Biochemist: The target is a bacterial cytosolic protein: MGIFTRFKKQIETSDQNTDDSLKTHYYKATFNQLFQSVEKIFHDDADCQVITVSKDHGEIAVEVKKPIPCFLIITVVSVKSMETAVDFNISSEKFSLVGINPVLKTRITAYYKRIGQLHNLIGIKKNS

The starting nanobody is: QVQLQESGGGLVQAGGSLRLSCAASGSGYEIVTMGWYRQAPGKLRELVAAISYDGSTNYADSVKGRFTISRDNAKNTVYLQMNSLKAEDTAVYYCNAIGKRGGKYSFYWGQGTQVTVSS

Modelled complex:
């Protein structure tokens, strides 16, 4: 047994995240519009394999193969008419610091940007 | 923690069948997705089949029509029925589960079970 232990790395978005780039993003779209767009983004990505799609739970599970292998859960939730939220949970078994990993964070922010190219970003929920 | 126990692998002639089972155990987690991956020597691990809690399935193109995944939610057990096996199906098959608890997701892997298809 080596003296070094591999650590799993996980980042999740939420309204309570202290990093604004990792706060939940809200888009001006219906649930159906946003869910369909997110599903298409990952189906069209050659570096991704969609594992399952659970529309009833608003969840998509994805394996991201490059640049670092990781697993991704996307959650889509209708908040009100024409306001739909997207959250990400991403994990990797690569060596990484808990909480913030530049590679995993860059991945999440890029996905939010791609969604924003398809749907108008309303914003994030600032903690007052 | 979720623990995964695979069974049902082995040696089989081409054209034959095997049925893999994977039982998930552990407390405090809702199992969202279970599935099977495989890895042949010198190749990357690849998804074979997955099934969500609501019964939605996904299959690799190479196994569609030959393999069937099913799930017993009461037992947290997933099954992979593998028919019309080919030499290229030879690999270590890994059970995978995604568990959820309090909005957090965790990913679990079995130790793997060898499937060898002889010509």

Where do they meet?

Structural biologist: Mainly on the target's strands, with CDR2 along Val50 to Ser54 and CDR3 over Phe71 and Ile73, near Glu59. Numbering is sequential along each chain, not an antibody scheme. All structures and outcomes here are predicted rather than measured. Each variant is compared with the template, the best design so far.

Biochemist: What does I98T do in CDR3?

Structural biologist: Binder Ile98 rests against target Ile73. Predicted affinity decreases, and no reliable pose emerges. Threonine is probably too small and polar for this hydrophobic contact.

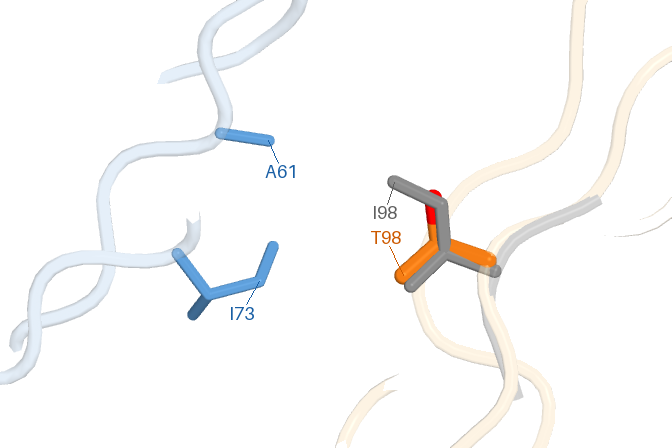
I98T on the template's pose near Ala61 and Ile73, with old side chains gray, new ones orange and target residues blue. Here and below, any dashes link polar atoms that lie close in one sampled model; a bond that most other predictions lack is treated as absent in the text.

Biochemist: And S56Q in CDR2?

Structural biologist: Binder Ser56 only grazes target Val53. The variant ranks better and becomes the template. Glutamine also just grazes Val53, so the contacts don't explain the gain.

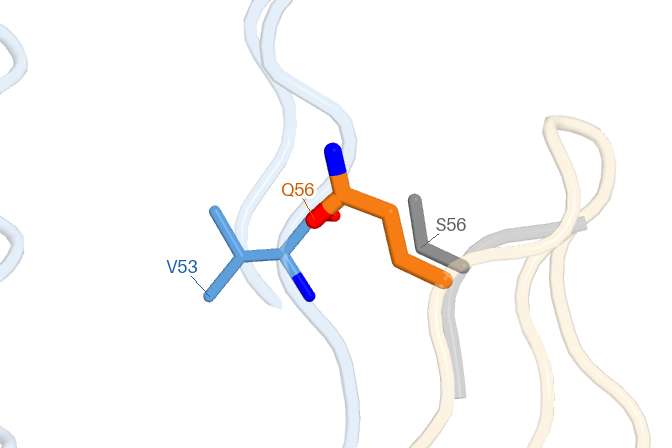
S56Q beside target Val53.

Biochemist: What about N58R, also in CDR2?

Structural biologist: Binder Asn58 hydrogen-bonds to the backbone of target Val50 and Ile51. The change is predicted to be damaging. Arginine lies against both but bonds only to Val50, suggesting that the compact amide fits this backbone better.

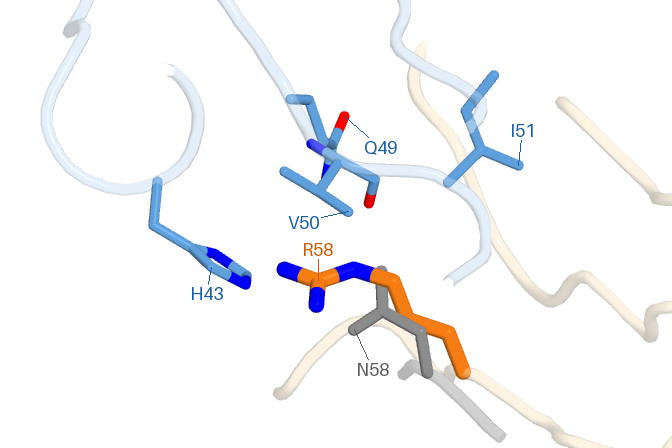
N58R with target Gln49, Val50 and Ile51.

Biochemist: How does T33V+Q56R+F107M fare?

Structural biologist: CDR1's Thr33 touches and hydrogen-bonds to target Thr52, Gln56 brushes Val53, and CDR3's Phe107 covers Phe71 and Ile73. Predicted affinity decreases sharply. Valine loses the hydrogen bond, arginine skims Val53 and Lys55, and methionine keeps only Phe71. This variant cannot separate their effects.

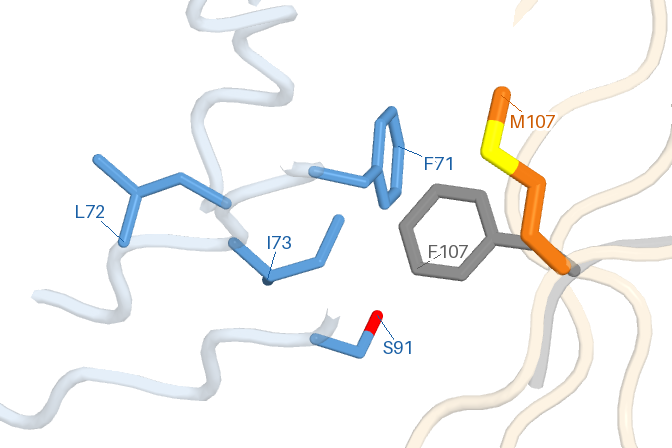
F107M from this variant, near target Phe71 and Ile73.

Biochemist: And A50L+D54E+K104H?

Structural biologist: In CDR2, Ala50 meets target Ile51, and Asp54 bonds to Ser54 near the like-charged Asp56. CDR3's Lys104 forms a salt bridge with target Glu12. This ranks far worse, with no dependable pose. Crowding by leucine or loss of the bridge might contribute, but neither is isolated.

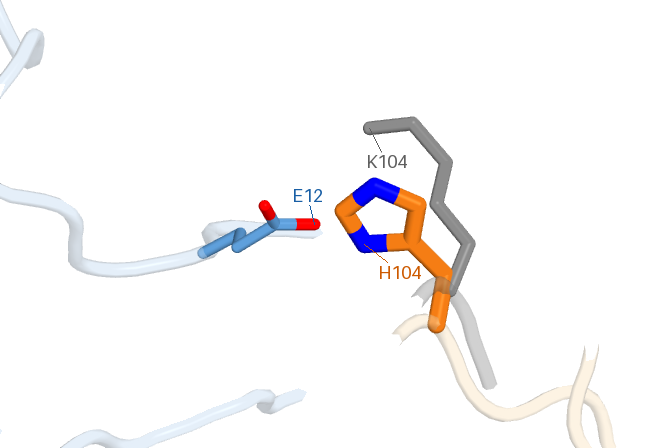
K104H on the template's pose, beside target Glu12.

Biochemist: What happens with T33I+Q56S+F107N?

Structural biologist: The template's residues contact target Thr52, Val53 and the Phe71–Ile73 patch, respectively. The combination is predicted to be very damaging, and the pose is uncertain. It undoes the Gln56 gain, removes a hydroxyl and puts a polar group on a hydrophobic surface; any of these could matter.

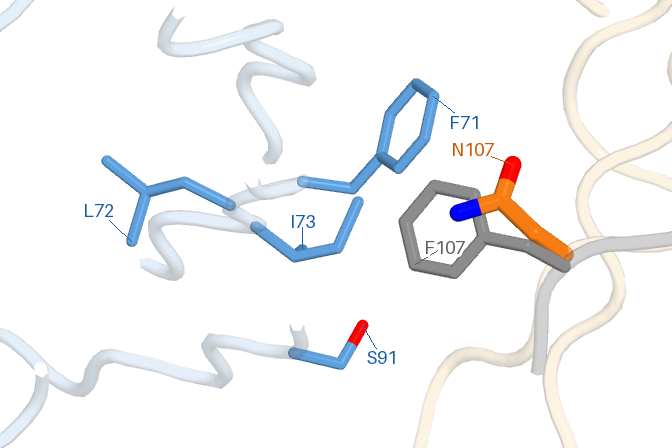
F107N on the template's pose, near target Phe71 and Ile73.

Biochemist: And F107M alone?

Structural biologist: Replacing the ring over target Phe71 and Ile73 is predicted to be tolerated. The ranking is about level, so the template stays. Methionine holds Phe71, which binder Ile98 now also reaches, while framework Trp109 loses Phe71 and Glu93. The earlier T33V+Q56R+F107M loss therefore probably involves the other changes.

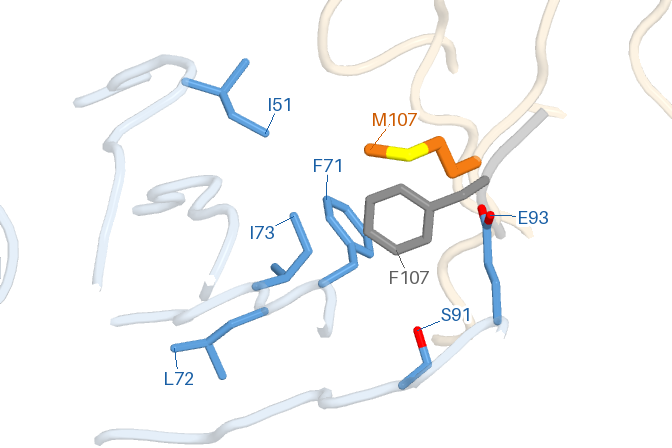
F107M with target Phe71, Ile73 and Glu93.

Biochemist: What of N58I+Y105H+F107I?

Structural biologist: Asn58 bonds to the target backbone, and Phe107 covers the hydrophobic patch. CDR3's Tyr105 bonds to target Glu59 and lies against it, Ile73 and Asn89. The variant ranks far worse and has no trustworthy pose. Isoleucine cannot replace the amide's bonds, though the blame may be shared.

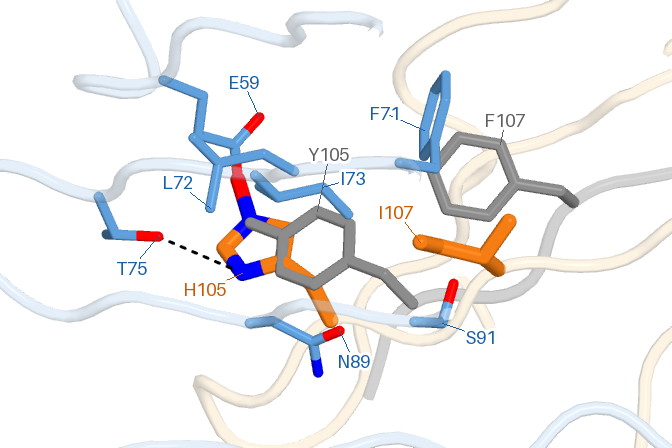
Y105H and F107I near target Glu59, Phe71, Ile73 and Asn89.

Biochemist: How about Y53R in CDR2?

Structural biologist: Binder Tyr53 leans on target His57. Predicted affinity increases greatly, making this the template. Arginine keeps His57 and adds a salt bridge to Glu59, the likely source of the gain. Binder Ser52 also gains a backbone bond to target Val53, as Asp54 does to Lys55 and Asp56.

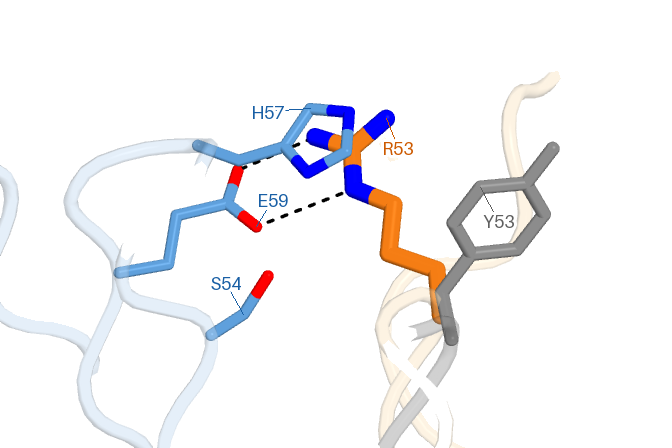
Y53R with target Ser54, His57 and Glu59.

Biochemist: And its neighbor, with S52V?

Structural biologist: Binder Ser52 sits against target Thr52 and bonds to the Val53 backbone. The change is predicted to be strongly damaging. Valine keeps Thr52 but not the bond, and binder Asp54 loses its backbone bonds too. The hydroxyl may help seat the loop.

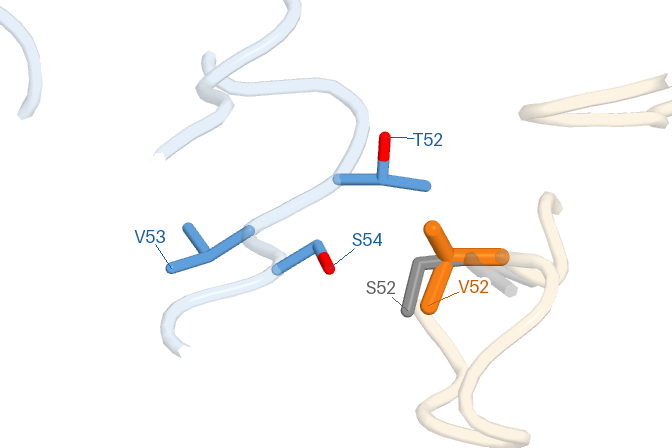
S52V beside target Thr52, Val53 and Ser54.

Biochemist: What does D54Y+G99A+F107M do?

Structural biologist: Binder Asp54 hydrogen-bonds along target Ser54 to His57, close to negative Asp56. CDR3's Gly99 has no stable contact, and Phe107 touches Phe71, Ile73 and Ser91. The set is predicted to be advantageous and becomes the template.

The pose shifts. Tyr54 lies against target Ser54, His57 and Glu59, Ala99 still has no steady partner, and Met107 keeps Phe71. Framework Tyr37 now bonds to Glu63, binder Ser52 switches its bond to Ser54, and Thr33 loses its bond to Thr52. Relief of charge repulsion is plausible, but no single change can take the credit.

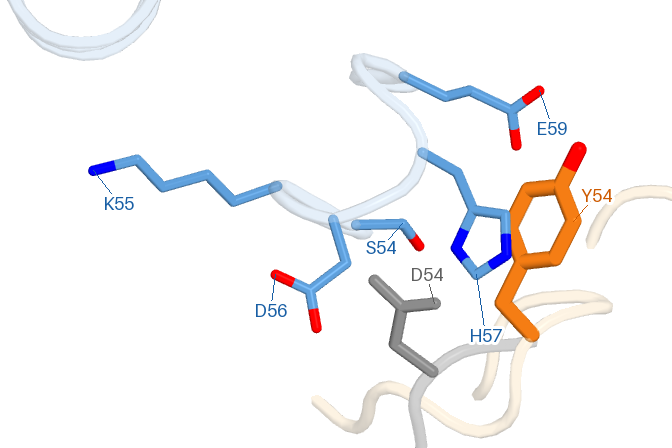
D54Y with target Ser54, Asp56, His57 and Glu59.

Biochemist: What about V32T in CDR1?

Structural biologist: Binder Val32 lightly touches target Glu59 and Ile73. Predicted affinity decreases steeply. Threonine makes no lasting contact, and binder Thr33 loses Thr52. CDR3 rearranges, with Ile98 leaving Ile73 and Tyr105 moving its backbone bond from Gln10 to Ser91. Perhaps valine supports the loops from behind.

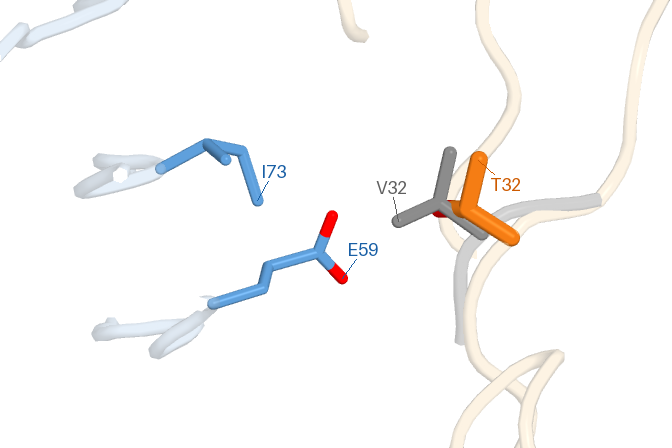
V32T near target Glu59 and Ile73.

Biochemist: And Y105V?

Structural biologist: Binder Tyr105 now spans target Phe71, Ile73 and Asn89, with its backbone bonded to Gln10. The variant ranks worse. Valine keeps Phe71 and Ile73 but misses Asn89, and its backbone bonds to Ser91 instead. Binder Ile98 loses the patch, so the large ring probably helps position CDR3.

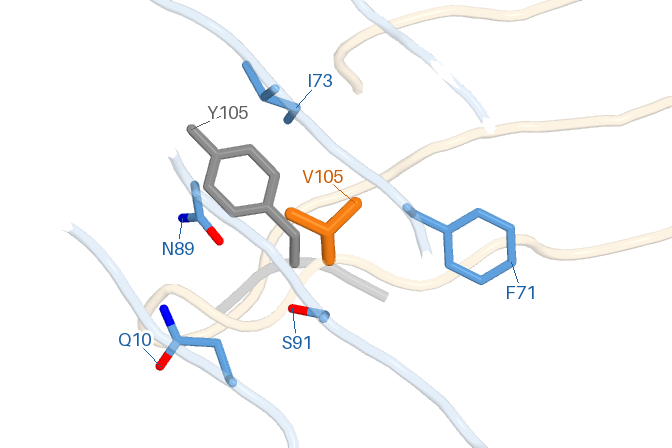
Y105V with target Gln10, Phe71, Ile73, Asn89 and Ser91.

Biochemist: How does Q56F+K104L+S106R compare?

Structural biologist: Binder Gln56 now rests on target Val53 and Ser54. In CDR3, Lys104 grazes Gln10, and Ser106 skims Phe71 and Glu93. Together the changes are predicted to be very damaging. Phenylalanine trades Val53 for Asp56, leucine settles against Gln10, and arginine stays peripheral. Again Ile98 leaves Ile73 and Tyr105 leaves Gln10, though which change causes this is unclear.

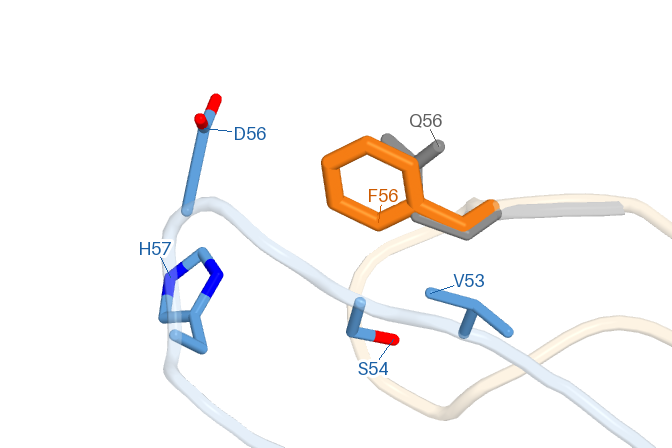
Q56F near target Val53, Ser54 and Asp56.

Biochemist: What about S52K?

Structural biologist: Binder Ser52 touches target Thr52 and bonds to Ser54. Predicted affinity decreases heavily, with no convincing pose. Lysine is probably too long for this space.

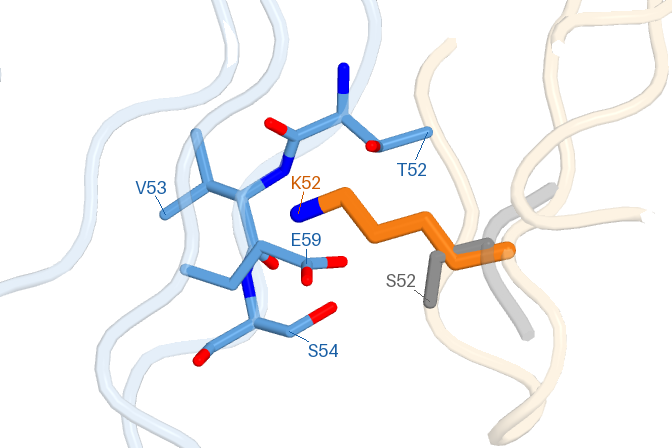
S52K on the template's pose, near target Thr52, Ser54 and Glu59.

Biochemist: And S52I?

Structural biologist: It replaces the same serine, by target Thr52 and Ser54, and ranks far worse. Isoleucine keeps Thr52 without the hydrogen bond, while binder Thr33, Tyr37 and Ala50 lose contacts. All three replacements here suggest a need for a small hydroxyl-bearing residue.

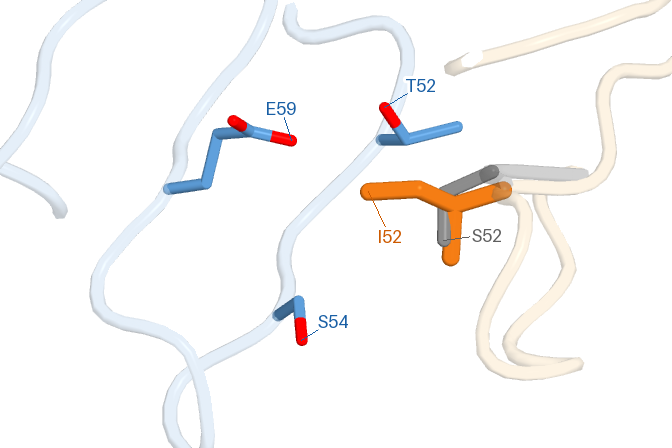
S52I beside target Thr52, Ser54 and Glu59.

Biochemist: Which design is best overall?

Structural biologist: The one carrying Y53R+D54Y+S56Q+G99A+F107M, which ranks far better than the start and has a confidently predicted interface: QVQLQESGGGLVQAGGSLRLSCAASGSGYEIVTMGWYRQAPGKLRELVAAISRYGQTNYADSVKGRFTISRDNAKNTVYLQMNSLKAEDTAVYYCNAIAKRGGKYSMYWGQGTQVTVSS

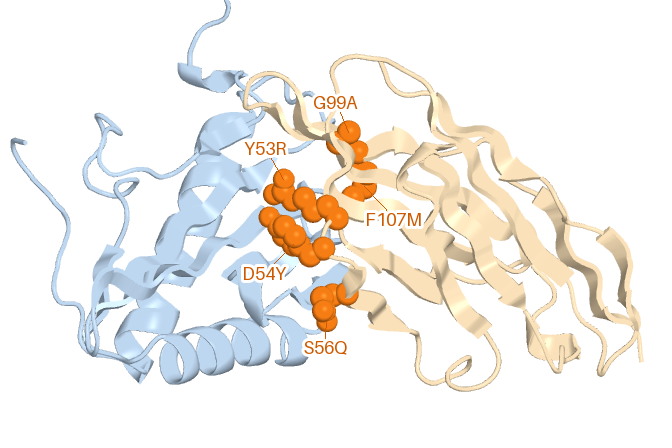
The final complex, with the target pale blue, the binder pale orange and side chains that differ from the start as orange spheres.

Biochemist: So what does this target want from a binder?

Structural biologist: In CDR2, the predictions favor Arg53 paired with target Glu59, a small Ser52 bonding to Ser54, and Asn58 bonding to the Val50 and Ile51 backbone. Gln56 helps, while Tyr54 is supported only in combination. Binder Thr33, Tyr37, Leu47 and Ala50 complete the interface, though none is tested alone.

Over target Phe71 and Ile73, they favor hydrophobic Ile98 and a large ring at binder position 105, with methionine or phenylalanine at 107. They argue against bulk at 52, arginine at 58, threonine at 32 or 98, and shrinking Tyr105.